# Replacements in a minibinder against phosphatidylethanolamine-binding protein

The target was phosphatidylethanolamine-binding protein from Rhabditida.

Target sequence: MTLAVRNLKNAPRFNLKGADPESTFSMVMIDPDNLSRKNPSVAEWLHWLVANIPASNVIEGINGGQHQMAYGSPAPGPRTDLHRYVILMWEHQGRRINVPKPSSRAKFNVRQFMEKHNLGDPIAGNFFLAQHE

Starting binder sequence: EERVRPLGIIDRDGNLVPASDIDDEVTPASERPASRDADGNLVININLVSRAPAARRRLLDRLLGR

Predicted complex (target, then binder):
Amino acid sequence: MTLAVRNLKNAPRFNLKGADPESTFSMVMIDPDNLSRKNPSVAEWLHWLVANIPASNVIEGINGGQHQMAYGSPAPGPRTDLHRYVILMWEHQGRRINVPKPSSRAKFNVRQFMEKHNLGDPIAGNFFLAQHE
Amino acid sequence: EERVRPLGIIDRDGNLVPASDIDDEVTPASERPASRDADGNLVININLVSRAPAARRRLLDRLLGR
């Protein structure tokens, strides 16, 4: 299957296989290669942050949950080579977390986010690569 | 035009199966890294990894590694 950046203009839907329907999730989408992989001076760039998603809403394009950073589509800069667009998800097993809205997309620091909210390592994720032509 | 490389999928052990190893002609849409729904929307298929700490750590390392 071939994807283009225009296919990600709108937020993708997810099919989270094996999810307990009673579970609650949080998700981020980040670019660890911003400005570039060689010079990641504003990494991790936060493209999307959704907290407290019921499992049933994951399949429906993450319409549930709290969108603490609205989806920002990939727009890799010219001459910055391939960027990873990484999706990470955590399962809360029924608890809710309080996630403030970040003031910036730059320098998100996903490991700090995991620690602050006692999320542990992610239970699900995927990625794609994109670059400007 | 911006280029996008195909997605892979993370298996239950936290290992990346690259899209180049997945034959779309014989793989059901629900088992490919990505597919389209009836309205043409992009759907990304994601497996939960096992709850074992090593599998979860492998997932993280595969996705954020250099």

All structures and binding effects here are model predictions, and experiments might show otherwise.

## Leucine 59 to phenylalanine, aspartate 61 to glutamate, leucine 63 to tyrosine

These binder replacements weakened the modelled interaction relative to the starting design, which remained the reference. In the binder's helix, Leu59 had rested on target Pro122 and Ala124, and Leu63 on a patch including Val86, Leu88 and Phe127. Asp61 had only grazed target Arg111. Aromatic rings may have crowded the helix, but the variant had no reliable pose to check.

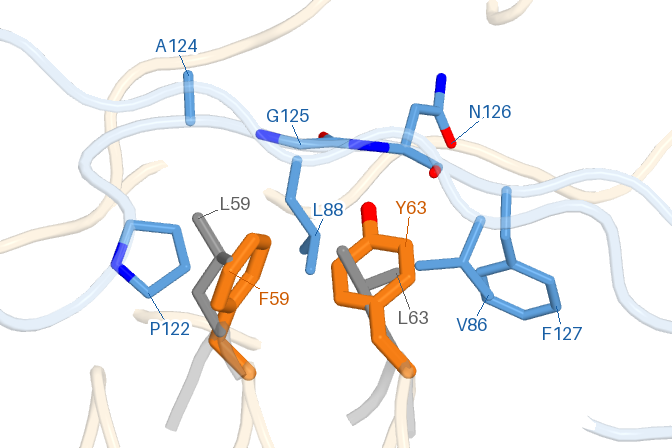
Leucine 63 to tyrosine and leucine 59 to phenylalanine near target Val86, Pro122 and Phe127, with old side chains gray, new ones orange and target residues blue. In every panel, a dashed line is a polar contact in that particular model; the description keeps to bonds found in a majority of the models.

## Asparagine 45 to serine, leucine 64 to glutamate, arginine 66 to serine

The modelled interaction became much weaker, and the variant could not be placed with confidence. Binder Asn45 had hydrogen-bonded to target Asn15, Leu64 had covered target Val86, and the Arg66 backbone had bonded to target Arg37. A shorter side chain at 45 or a charge beside valine could have been costly.

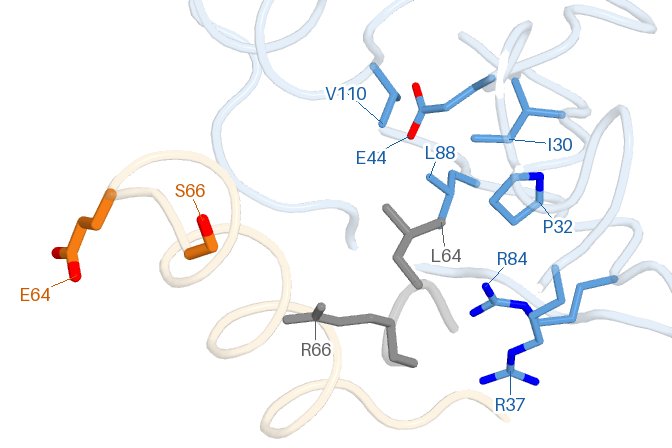
Leucine 64 to glutamate and arginine 66 to serine, laid onto the earlier pose near target Arg37, Glu44 and Arg84.

## Isoleucine 44 to methionine, arginine 66 to tyrosine

This pair strengthened the modelled interaction and became the reference. Binder strand residue 44 kept its backbone bonds to target Arg13 and Asn15 and its contact with Phe14. As methionine, it left target Pro12 and reached Ile87, Asn126 and Phe128, as a longer, flexible chain can. Binder Tyr66 kept the bond to target Arg37 and added packing against Phe127. Either gain in nonpolar contact could have helped.

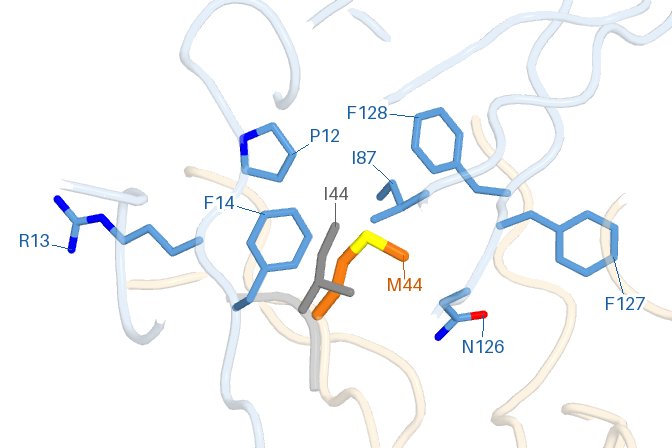
Isoleucine 44 to methionine among target Phe14, Ile87 and Phe128.

## Glutamate 2 to isoleucine, proline 6 to leucine, leucine 60 to phenylalanine

The modelled interaction grew stronger, and all three replacements were carried forward. Binder residue 2 moved from target Val5 and His132 to Pro74, Pro76 and Gln131. Binder Leu6 left target Leu3, met Phe128 and formed a backbone bond with Met1, perhaps because leucine has the amide hydrogen that proline lacks. Binder Phe60 retained target Leu88 and Pro122 while extending to Val110, Arg111 and Met114, a largely nonpolar surface suited to a ring.

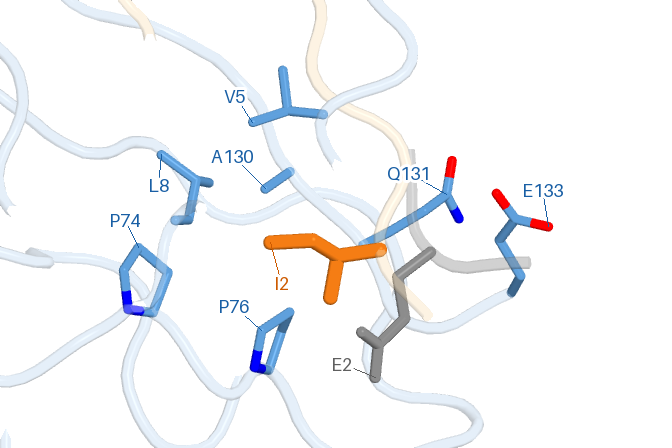
Glutamate 2 to isoleucine near target Val5, Pro74, Pro76 and Gln131.

## Leucine 7 to proline, leucine 63 to isoleucine

A stronger modelled interaction made this variant the reference. Binder Pro7 touched target Phe127 and Leu129, as leucine had. Binder Ile63 lost target Leu88 but kept Val86 and Gly125 through Phe127, while binder Ile2 gained a backbone bond with target Val5. The contacts offered no clear explanation, though proline may have stiffened its loop.

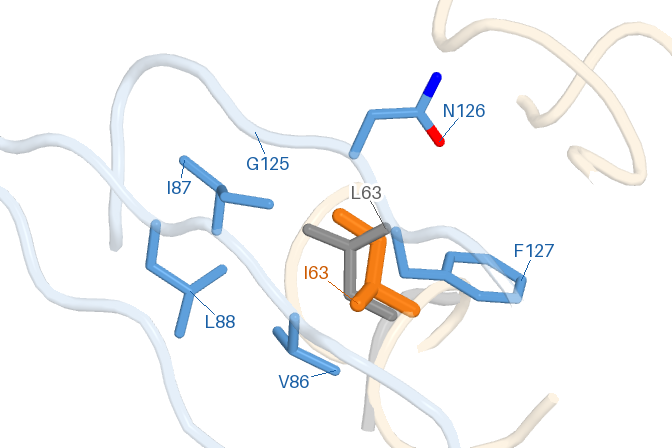
Leucine 63 to isoleucine beside target Val86, Leu88 and Phe127.

## Valine 4 to arginine, glycine 65 to aspartate

These replacements greatly weakened the modelled interaction. Binder Arg4 still lay against target Val5, Leu8 and Phe128 but lost valine's backbone bond with Leu3. Binder residue 65 only brushed target Arg37 and Arg84, before and after. A charge among nonpolar groups and disturbed strand pairing were plausible causes.

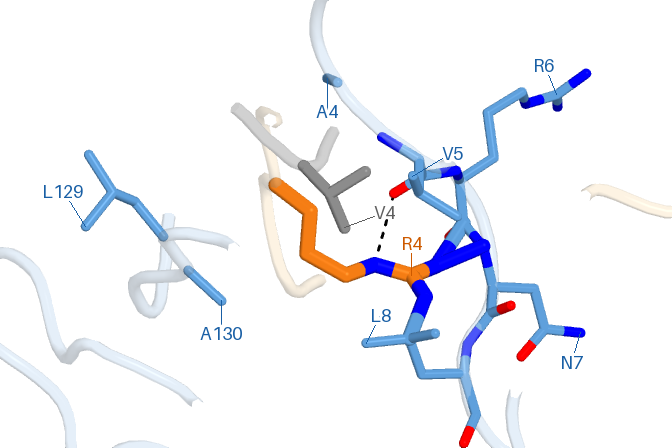
Valine 4 to arginine near target Val5, Asn7 and Leu8.

## Leucine 6 to arginine, arginine 56 to methionine

The modelled interaction was far weaker, and the pose shifted. Binder Arg6 lost the bond to target Met1 and the packing on Phe128. In the binder's helix, Arg56 had hydrogen-bonded to the backbone of target Leu119 and Asp121. Methionine cannot donate such bonds and merely lay along target Pro122 through Ala124. Either replacement may have loosened an anchor.

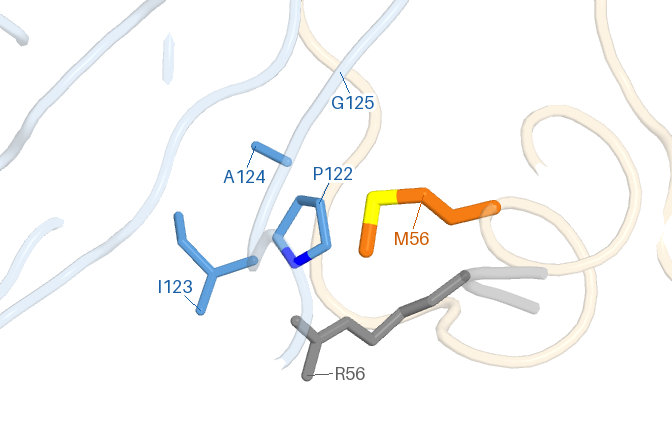
Arginine 56 to methionine near target Pro122, Ile123 and Ala124, with the old binder laid onto the new pose.

## Arginine 5 to tyrosine, leucine 6 to serine

The modelled interaction was essentially unchanged, so the reference stayed. Binder Tyr5 kept its backbone bond to target Leu129, added packing on Thr2 and Leu82, and hydrogen-bonded to Gln131. Binder Ser6 gave up target Phe128 but preserved the backbone bond to Met1. Gains may have offset losses, or backbone pairing may have mattered more than these side chains.

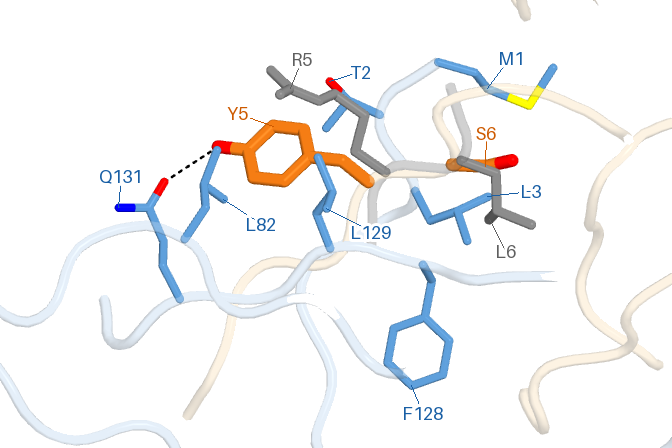
Arginine 5 to tyrosine and leucine 6 to serine near target Met1, Leu82, Phe128 and Gln131.

## Asparagine 45 to aspartate, isoleucine 63 to leucine

This pair sharply weakened the modelled interaction and moved the pose. Binder residue 45 traded its hydrogen bond with target Asn15 for a salt bridge with Arg13. Binder Leu63 kept isoleucine's packing partners and added a backbone bond to target Arg84. These new polar contacts apparently did not compensate for the altered fit.

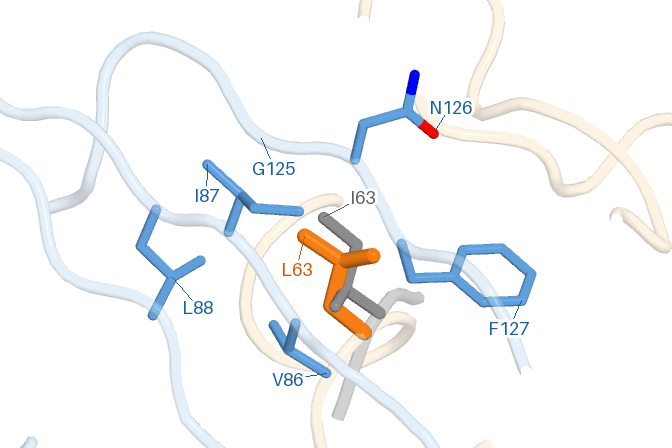
Isoleucine 63 to leucine beside target Val86, Asn126 and Phe127.

## Arginine 3 to histidine, asparagine 45 to aspartate

A much weaker modelled interaction followed, with no trustworthy pose. The backbone of binder Arg3 had bonded to target Glu133, and binder Asn45 to target Asn15. Every replacement at 45 accompanied a large loss, suggesting that its neutral amide mattered, although none was tested alone.

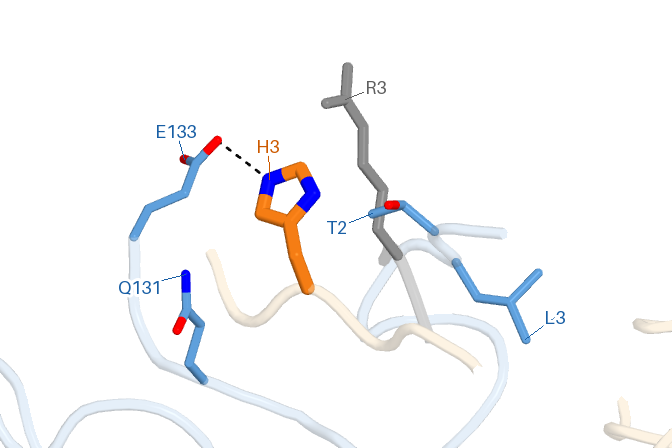
Arginine 3 to histidine near target Gln131 and Glu133.

## Arginine 3 to lysine, leucine 59 to asparagine

Here the modelled interaction weakened greatly, and the binder's placement was uncertain. Lysine preserved the charge at binder position 3, near target Glu133. Asparagine at 59 put a polar group where leucine had covered target Pro122 and Ala124, which seemed the likelier problem.

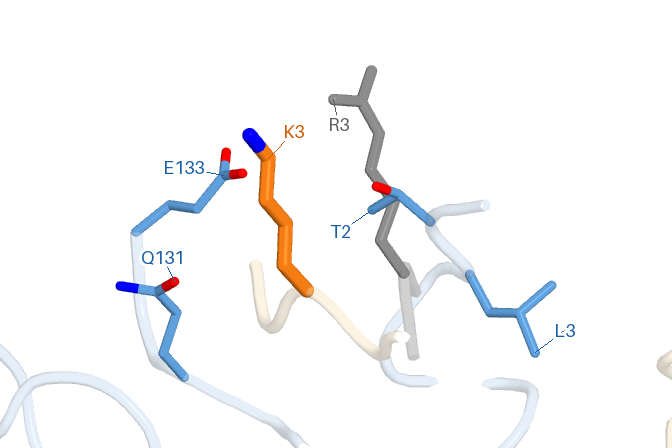
Arginine 3 to lysine near target Thr2, Gln131 and Glu133.

## Isoleucine 10 to glutamine, proline 33 to methionine, phenylalanine 60 to tyrosine

Together these made the modelled interaction far weaker. Binder residue 10 remained at the fringe, and residue 33 lost its packing on target Met1. Binder Tyr60 held target Leu88, Met114 and Pro122 but lost Val110 and Arg111. Its hydroxyl may have suited this nonpolar site poorly, though removing proline could also have loosened the binder's loop.

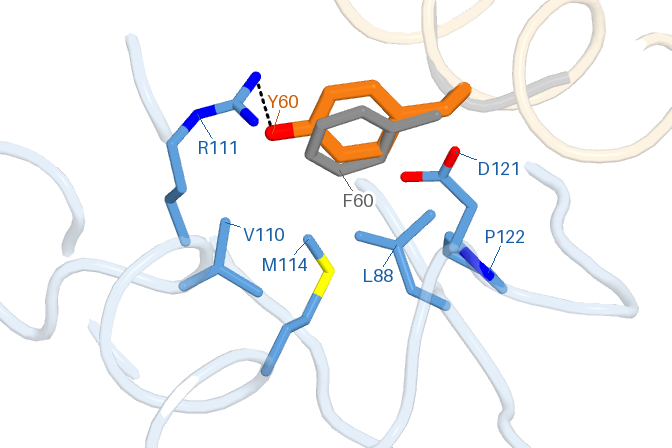
Phenylalanine 60 to tyrosine among target Leu88, Val110, Met114 and Pro122.

## Leucine 16 to serine, glutamate 31 to glutamine, arginine 36 to tryptophan

The variant had a weaker modelled interaction. Binder residues 16 and 31 went from marginal target contacts to nothing steady. On a binder strand, Trp36 packed against target Ala4, Arg6 and Leu8 but lost arginine's hydrogen bond to the Ala4 backbone. That bond may have been worth more than the added bulk.

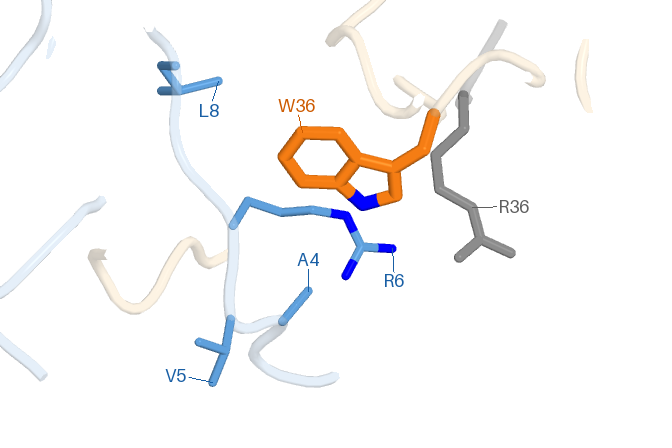
Arginine 36 to tryptophan beside target Ala4, Arg6 and Leu8.

## Leucine 6 to lysine, leucine 64 to tyrosine

The modelled interaction fell off steeply. Binder Lys6 kept leucine's contacts and added hydrogen bonds to target Asn126 and Phe127. Binder Tyr64 left target Val86 for Glu44 and Val110. Uncovering Val86 or partly burying lysine's charge might have outweighed the new contacts.

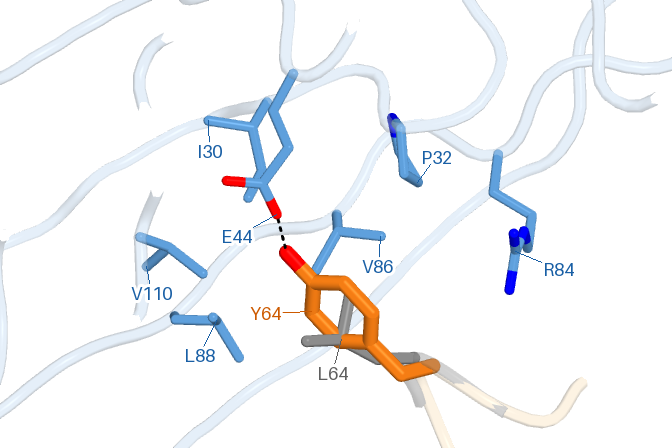
Leucine 64 to tyrosine near target Glu44, Val86 and Val110.

## Arginine 32 to tyrosine, leucine 42 to methionine, leucine 59 to methionine

These replacements left the modelled interaction much weaker. Binder Leu42 had packed on target Val5, Leu8, Pro12 and Phe128 and paired with the Arg13 backbone, whereas Met42 only skimmed target Leu3. Binder residue 32 lost target Met1, while Met59 kept its partners and added Gly125. Disengagement at 42 looked the most probable cause.

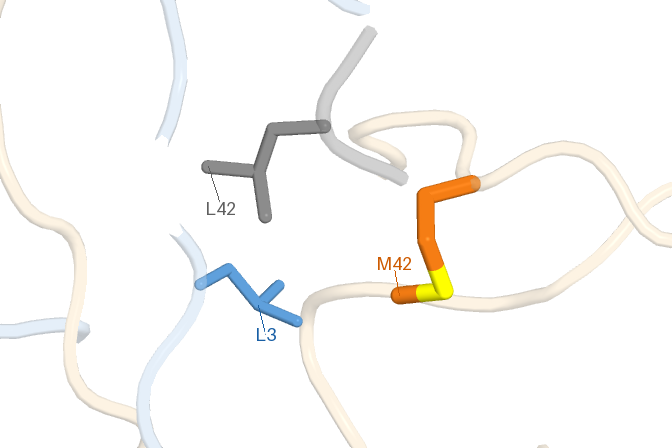
Leucine 42 to methionine near target Leu3, with the old binder laid onto the new pose.

## Arginine 57 to methionine, isoleucine 63 to leucine

The modelled interaction weakened considerably as the pose shifted. Binder Met57 still touched target Asp121 but could not form arginine's salt bridge. Binder Leu63 retained target Val86 and Phe127 while losing Gly125 and Asn126. Both changes may have unsettled the helix.

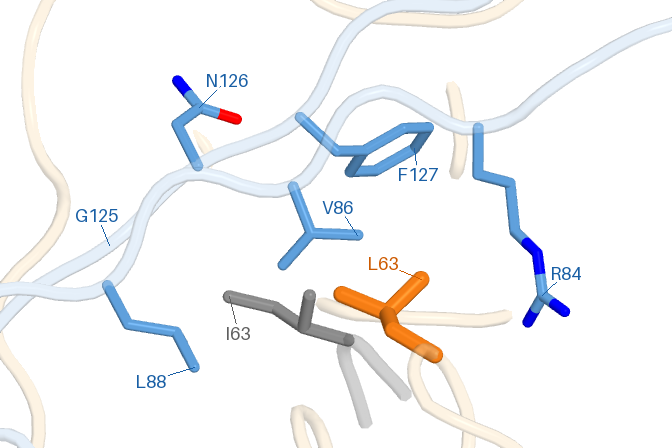
Isoleucine 63 to leucine near target Val86, Gly125 and Phe127.

## What this target wants from a binder

The best design was the reference set by leucine 7 to proline and leucine 63 to isoleucine, which also carried Ile2, Leu6, Met44, Phe60 and Tyr66. Its modelled interaction was far stronger than at the start, and its interface was confidently predicted.

Final binder sequence: EIRVRLPGIIDRDGNLVPASDIDDEVTPASERPASRDADGNLVMNINLVSRAPAARRRLFDRILGY

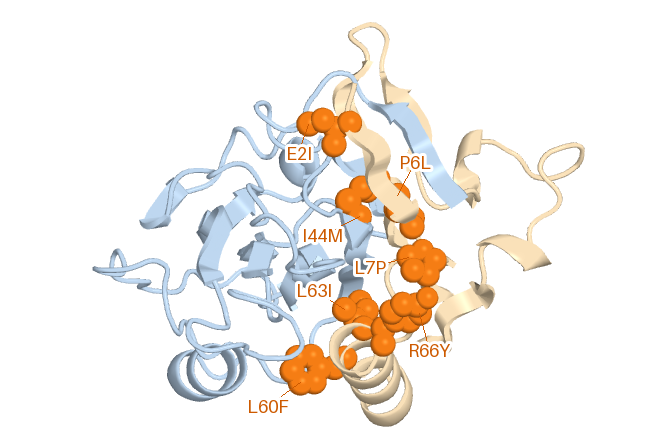
The final complex, with the target pale blue, the binder pale orange and side chains that differ from the start as orange spheres.

Because replacements always came in groups, preferences at single positions remained inferences. The predictions favored backbone pairing of binder residues 2 and 4 to 6 with target Val5, Leu3, Leu129 and Met1, and of binder residues 42, 44, 46 and 48 with target Arg13 through Lys17. Alongside that pairing, they favored nonpolar binder Val4, Leu42 and Met44 around target Phe128, and Pro7 and Tyr66 against Phe127.

In the binder's helix, the predictions favored aliphatic Leu59 on target Pro122, Ile63 and Leu64 on Val86, and aromatic Phe60 toward Val110 and Met114. The favored polar anchors were binder Asn45 at target Asn15, Arg36 at Ala4, and Arg56 and Arg57 at Asp121.

The predictions disfavored variants that removed those anchors, put positive charge at binder positions 4 or 6, or placed polar groups at 59, 60 or 64. New contacts alone did not ensure stronger predicted binding.